Q: The target is a transposase IS200-like domain-containing protein.

Target sequence: MTLYKNKYRIESTRLSNYDYSANGYYFVTICTHQKYCYFGNIINAQMQLSQLGKIAQKHWQDIPNHFNDVYIDEYVIMPNHVHGIVVINKPDKHRRDVACYVSTATNDDDINQTMSKLSPEPGSLGVIIRSYKSSVTRWCRQNDDDIFRWQPRFYENIIRDQKSLNNIRRYIINNPAKWLEDQNHVD

Starting binder: MSDEAEDFLEAFGLDFGSLSSSDRELAEFMRDSAEERIEAGDDDDDEELNQELYDMFAYLLENDDDD

Structure prediction before any mutation:
Amino acid sequence: MTLYKNKYRIESTRLSNYDYSANGYYFVTICTHQKYCYFGNIINAQMQLSQLGKIAQKHWQDIPNHFNDVYIDEYVIMPNHVHGIVVINKPDKHRRDVACYVSTATNDDDINQTMSKLSPEPGSLGVIIRSYKSSVTRWCRQNDDDIFRWQPRFYENIIRDQKSLNNIRRYIINNPAKWLEDQNHVD
Amino acid sequence: MSDEAEDFLEAFGLDFGSLSSSDRELAEFMRDSAEERIEAGDDDDDEELNQELYDMFAYLLENDDDD
């Protein structure tokens, strides 16, 4: 019985009709509740991670250890948000033997329609990010921190070309240097 | 504008009125991404967020400008 509300079934912000378990590079942004700077602060244009910031980093780095064929590219833990590039790169089981496989049935979408009817892929971007957020929250609760909260959703963008990928990588790397000194943070 | 949209916009940290060329490329990427979601039109909760983000990135691009 599907008794959950629509708010529970999905990653919050998604392009409809796109398969977020597909191979690709995904630019992800995750914010803390009310912009509170739980993860540390910027001192002299450099990120200084709090204890919780170090945990947020550790669990981000651990993402590939929890999901087959998932990798991380550039990322940054900022005082009140995380930016990162998540890479999904599954082997193509329909084409694993291409040299011996001559009659390539192109997708006229019959196979894709069947797969979308069955169930979401376990390694979808939403599952990956929800797992990450839960790991950080669980650590907090196990360590007597009942205050930490994420903003409920995350925002993602599909990176579709190398120029955008390179630009987003630079943006991520430069994030601490661009943090405004007078930026208000809520404690 | 919603608190959620404000949080994402602040996280992106783009400077109103003075976008570098790389920041402009990011803002264009984000605007186009939000527009694509709006045109797909699937979820009322996501529709408001996507529209808010689109409007702000479009505003940044229109009011930054002078390449």

A: The structures and binding effects described here, however plausible, are predicted rather than measured.

Q: What does aspartate in place of the binder's Ser22 do?

A: Ser22, on helix 2, only grazes the target's Asn167. The variant is predicted to bind more tightly and becomes the parent, the design that further edits build on. Asp22 forms a salt bridge with the target's Arg170, and this charge pairing probably explains the gain.

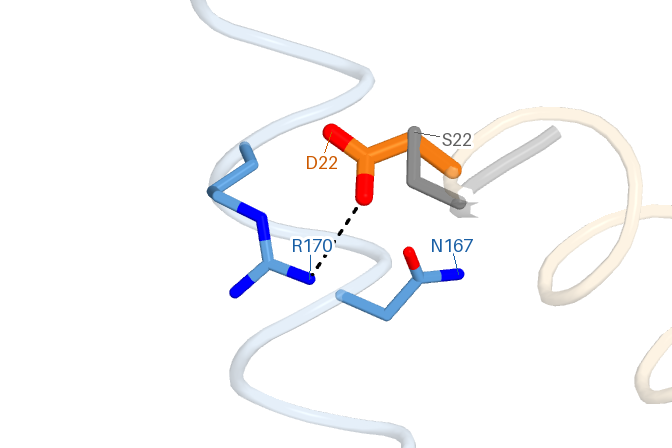
Aspartate (orange) in place of Ser22 (gray), with the target's Asn167 and Arg170 in blue. Here and below, any dashes link polar atoms that lie close in one sampled model; only those that persist from model to model count as bonds in the text.

Q: And valine in place of Phe12?

A: Phe12, on helix 1, rests against the target's Phe27, Thr29 and His83, and its backbone hydrogen-bonds to Tyr171. The edit is predicted to destabilize the complex greatly and is dropped. Valine keeps only the backbone bond, apparently being too short to fill the ring's space.

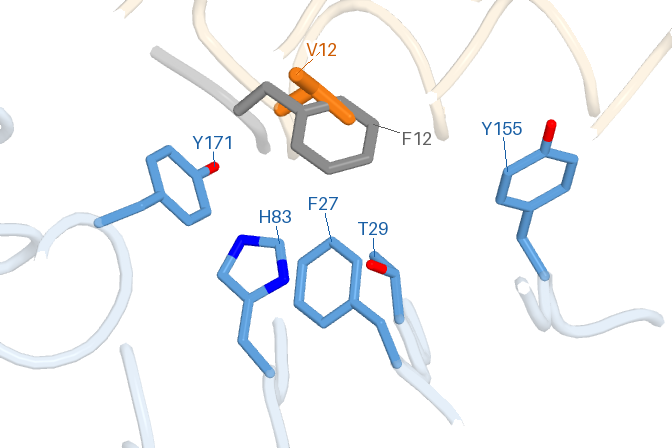
Valine in place of Phe12, near the target's Phe27, Thr29 and His83.

Q: What about glutamine in place of Asp7, valine in place of Ser33, tyrosine in place of Arg37 and phenylalanine in place of Leu53?

A: Asp7 pairs with the target's Lys35 and Arg37 with its Glu156, while Ser33 hydrogen-bonds to its Asn157 and Leu53 touches its Tyr155. This is expected to be a much weaker binder, so the parent stays. No reliable binding arrangement emerges. Losing several polar partnerships may be responsible, but no single edit can be blamed.

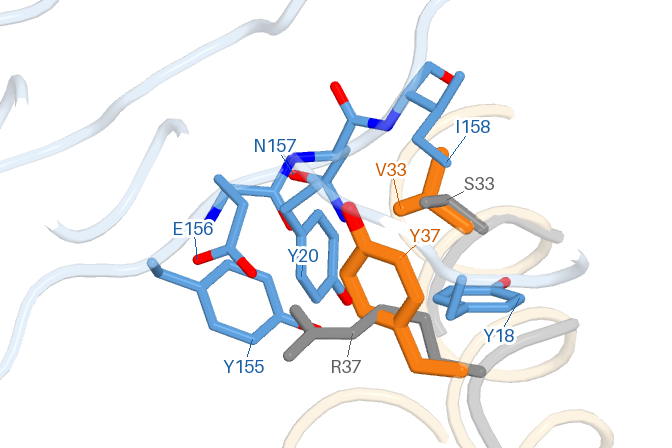
Tyrosine in place of Arg37 and valine in place of Ser33, overlaid on the parent's pose near the target's Glu156 and Asn157.

Q: How about isoleucine in place of Phe8 and lysine in place of Arg37?

A: Phe8 lies against the target's Thr29, Cys31, Gln151, Phe154 and Tyr155; Arg37 reaches its Tyr18, Tyr20, Tyr155 and Glu156. Together the edits are predicted to stabilize the complex, and both carry forward. Ile8 touches only Tyr155, Lys37 keeps Tyr18 and Glu156, and the binder's Phe12 now leans on the target's Tyr171. With contacts mostly lost, the gain has no clear explanation.

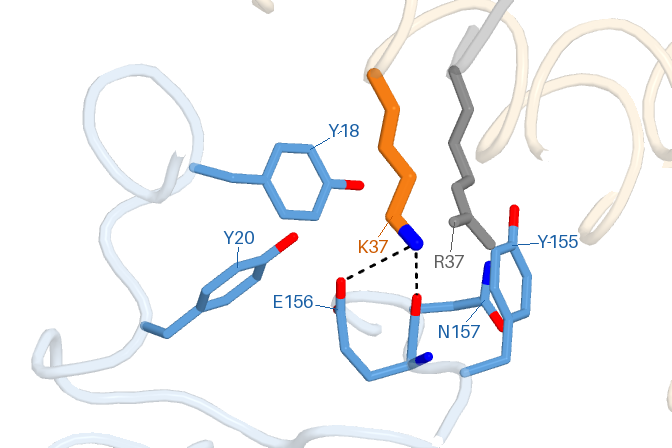
Lysine in place of Arg37, near the target's Tyr18, Tyr20 and Glu156.

Q: What happens with serine in place of Gly13?

A: This loop glycine skims the target's Tyr171, Lys178 and Asp182. Predicted binding is essentially unchanged, and the parent stands. Serine settles against Lys178, seemingly adding little.

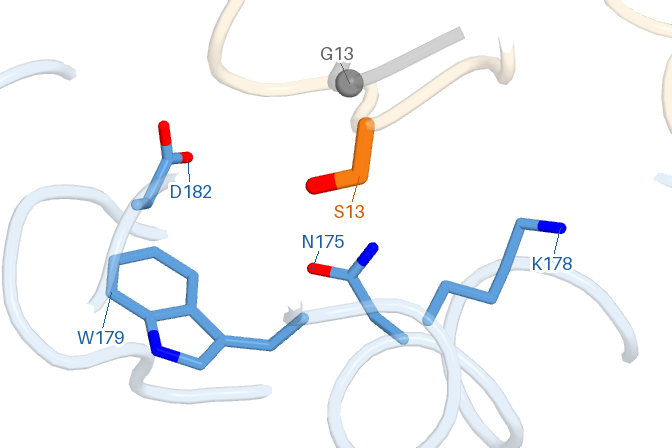
Serine in place of Gly13, near the target's Lys178 and Asp182.

Q: And phenylalanine in place of Ile8, with glutamate in place of Asp22?

A: Ile8 touches the target's Tyr155, and Asp22 pairs with its Arg170. The variant is expected to bind about as well and is not kept. Phe8 recovers its broad contacts and Glu22 preserves the charge pair, but the binder's Asp7 loses its salt bridge to the target's Lys35. Gains and losses may cancel.

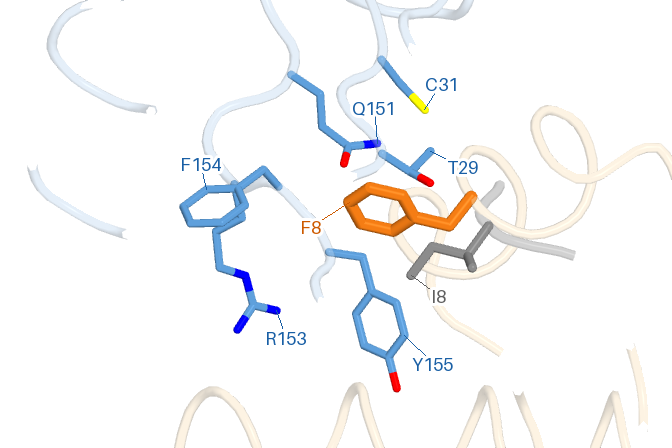
Phenylalanine in place of Ile8, near the target's Thr29, Cys31 and Tyr155.

Q: What of serine in place of Ala11 and methionine in place of Leu26?

A: Ala11 sits against the target's His81, with backbone hydrogen bonds to His81, His83 and Tyr171; Leu26 also touches that tyrosine. The complex is predicted to be about as stable, so the parent remains. Ser11 adds a hydrogen bond to His83 and Met26 reaches the target's Ile168, perhaps offset by lost contacts with its Lys35.

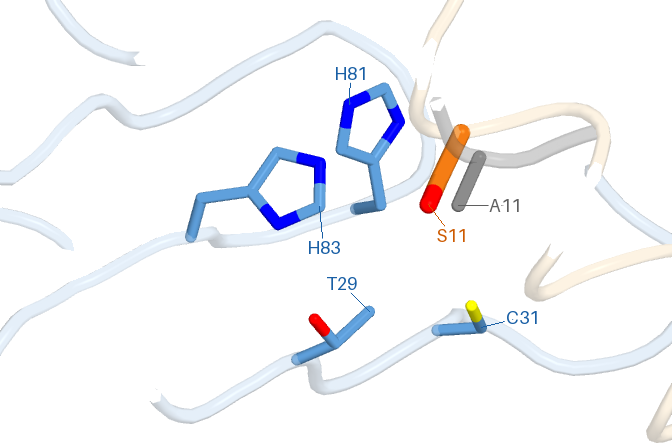
Serine in place of Ala11, near the target's His81 and His83.

Q: How do serine in place of Glu10 and lysine in place of Leu53 fare?

A: Glu10 forms a salt bridge with the target's Lys35, and Leu53, on helix 3, lies against its Tyr155. The variant is predicted to bind more weakly and is set aside. Both new residues scarcely reach those partners, and the binder shifts. Either loss could contribute.

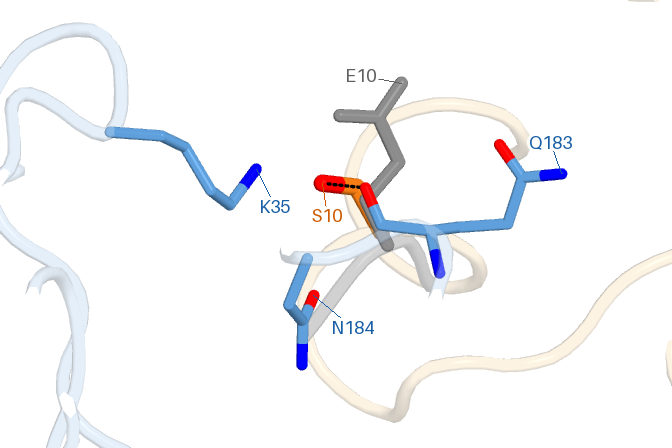
Serine in place of Glu10, near the target's Lys35 and Gln183.

Q: And glutamine in place of Glu25, again with lysine in place of Leu53?

A: Glu25 brushes the target's Lys163, Asn167 and Arg170, while Leu53 meets its Tyr155. A far weaker binder is expected, and neither edit is kept. Gln25 hydrogen-bonds to Asn167, but the binder shifts, and its Met30 and Asn50 lose Tyr155. Charged lysine plausibly suits that aromatic surface less well than leucine.

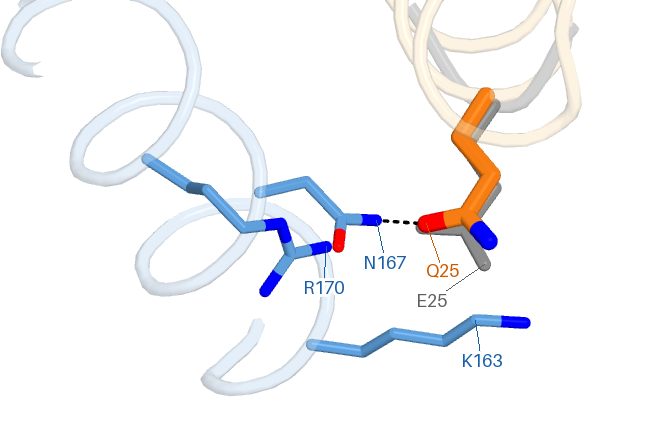
Glutamine in place of Glu25 near the target's Asn167, with the parent overlaid on the new pose.

Q: What about leucine in place of Ala11, alanine in place of Asp45, arginine in place of Asp46 and lysine in place of Leu53?

A: Ala11 adjoins the target's His81, Asp45 its Arg9 and Leu53 its Tyr155, while Asp46 pairs with its Arg153. These edits are predicted to destabilize the complex severely and are discarded. The binder moves, Leu11 makes side-chain contacts but loses the backbone bonds, and the other three hardly engage. Crowding, charge reversal and lost hydrophobic contact are all possible causes.

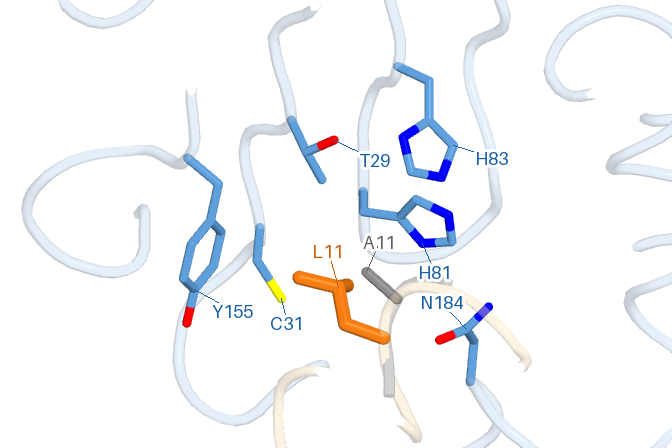
Leucine in place of Ala11, near the target's Thr29, Cys31 and His81.

Q: What does serine in place of Ala11 do alone?

A: Ala11 bonds through its backbone to the target's His81, His83 and Tyr171. No real change in binding is predicted, and alanine stays. Serine retains both histidine bonds, suggesting that another small residue fits here.

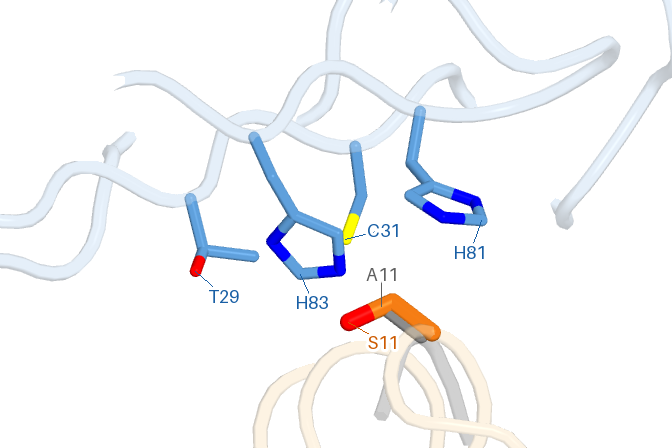
Serine in place of Ala11, with the target's Thr29, Cys31, His81 and His83.

Q: And glutamine in place of Gly13, with glutamate in place of Asp45?

A: Gly13 has only glancing contacts, and Asp45 touches the target's Arg9. This is expected to be a comparable binder, leaving the parent unchanged. Gln13 hydrogen-bonds to the target's Asn175 and rests on its Trp179, while Glu45 leaves Arg9. The exchange may simply be even.

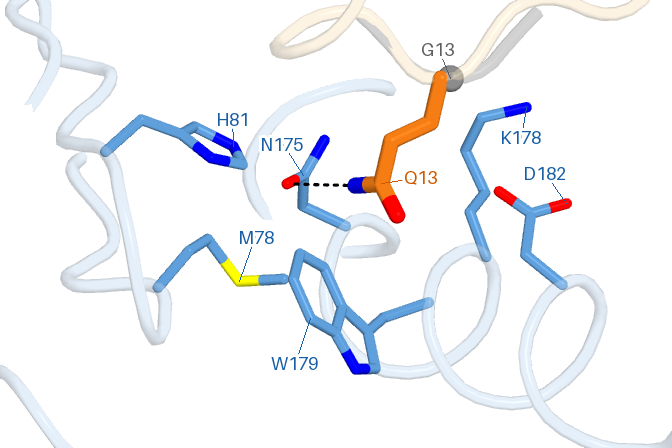
Glutamine in place of Gly13, near the target's Asn175 and Trp179.

Q: How about tyrosine in place of Leu49?

A: Leu49, on helix 3, presses against the target's Tyr155. The variant is predicted to bind much more weakly, so leucine stays. Tyr49 lies against the target's Arg153 instead, and the binder's Asn50 loses its hydrogen bond to Tyr155. The larger ring probably cannot fit where leucine does.

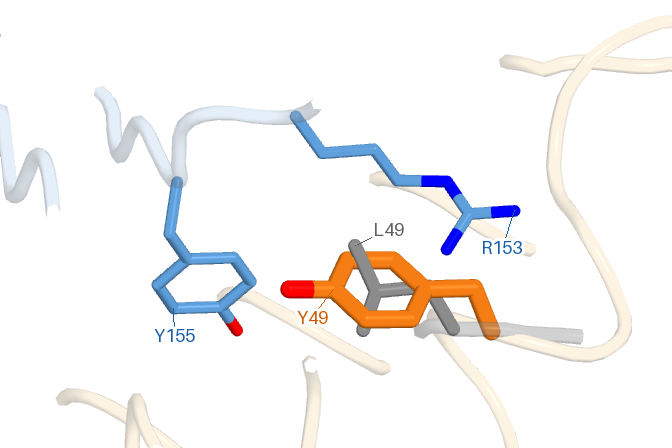
Tyrosine in place of Leu49 near the target's Arg153 and Tyr155, with the parent overlaid on the new pose.

Q: What of serine in place of Glu10, glutamine in place of Gly13, isoleucine in place of Leu26 and glycine in place of Asp42?

A: Glu10 pairs with the target's Lys35 and Leu26 touches its Tyr171; the loop residues Gly13 and Asp42 make only faint contact. The result is expected to be a stronger binder and becomes the parent. Gln13 again engages the target's Asn175 and Trp179, Ile26 spans its Ile168 and Tyr171, and Ser10 and Gly42 touch little. Broader coverage of that target helix may help, though no edit is isolated.

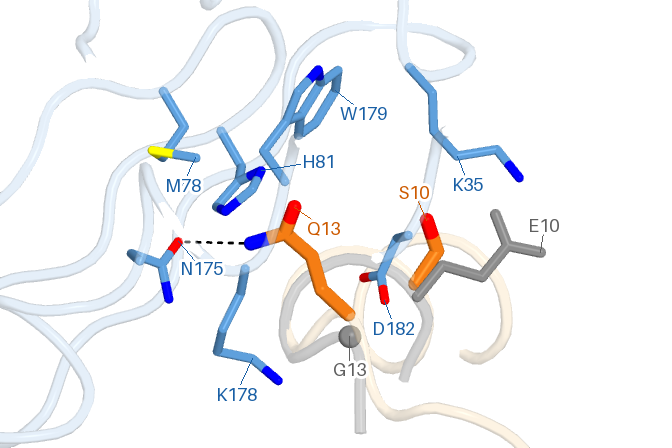
Glutamine in place of Gly13 and serine in place of Glu10, near the target's Lys35, Asn175 and Trp179.

Q: And arginine in place of Glu25, leucine in place of Phe29, arginine in place of Met30 and isoleucine in place of Glu36?

A: Along helix 2, Glu25 bonds to the target's Asn167 and Glu36 to its Arg160. Phe29 covers its Ile159 and Ile168, and Met30 its Phe27 and Tyr155. The set is predicted to destabilize the complex sharply and is dropped. The binder cannot be placed with confidence. Disrupted hydrophobic packing is a plausible cause, but the edits cannot be separated.

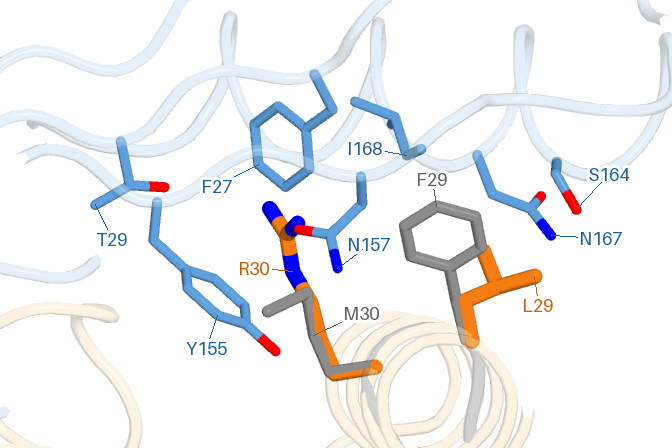
Leucine in place of Phe29 and arginine in place of Met30, overlaid on the parent's pose near the target's Phe27, Tyr155 and Ile168.

Q: Which design comes out best?

A: The one carrying Ile8, Ser10, Gln13, Asp22, Ile26, Lys37 and Gly42, which is predicted to bind far more tightly than the starting binder.

Its sequence: MSDEAEDILSAFQLDFGSLSSDDREIAEFMRDSAEEKIEAGGDDDDEELNQELYDMFAYLLENDDDD

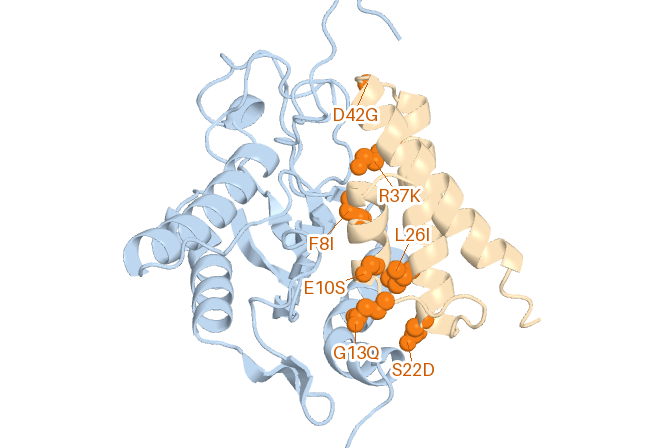
The final complex, with the target pale blue, the binder pale orange and side chains that differ from the start as orange spheres.

Q: What does this target want from a binder?

A: The predictions favor a closely fitted hydrophobic center: a large aromatic at binder position 12 against the target's Phe27 and His83, and leucine at 49 against its Tyr155. Combined edits suggest, less firmly, keeping the binder's Phe29, Met30 and Leu53. A small residue at 11 preserves backbone bonds to the target's His81 and His83, while positions 8, 13 and 26 allow some variety.

Around that center, they favor an acidic residue at 22 near the target's Arg170. The best design also pairs Glu36, Lys37 and Asp46 with the target's Arg160, Glu156 and Arg153, respectively. The predictions argue against valine at 12, tyrosine at 49 and, more tentatively, bulk at 11 or positive charge at 30, 46 or 53.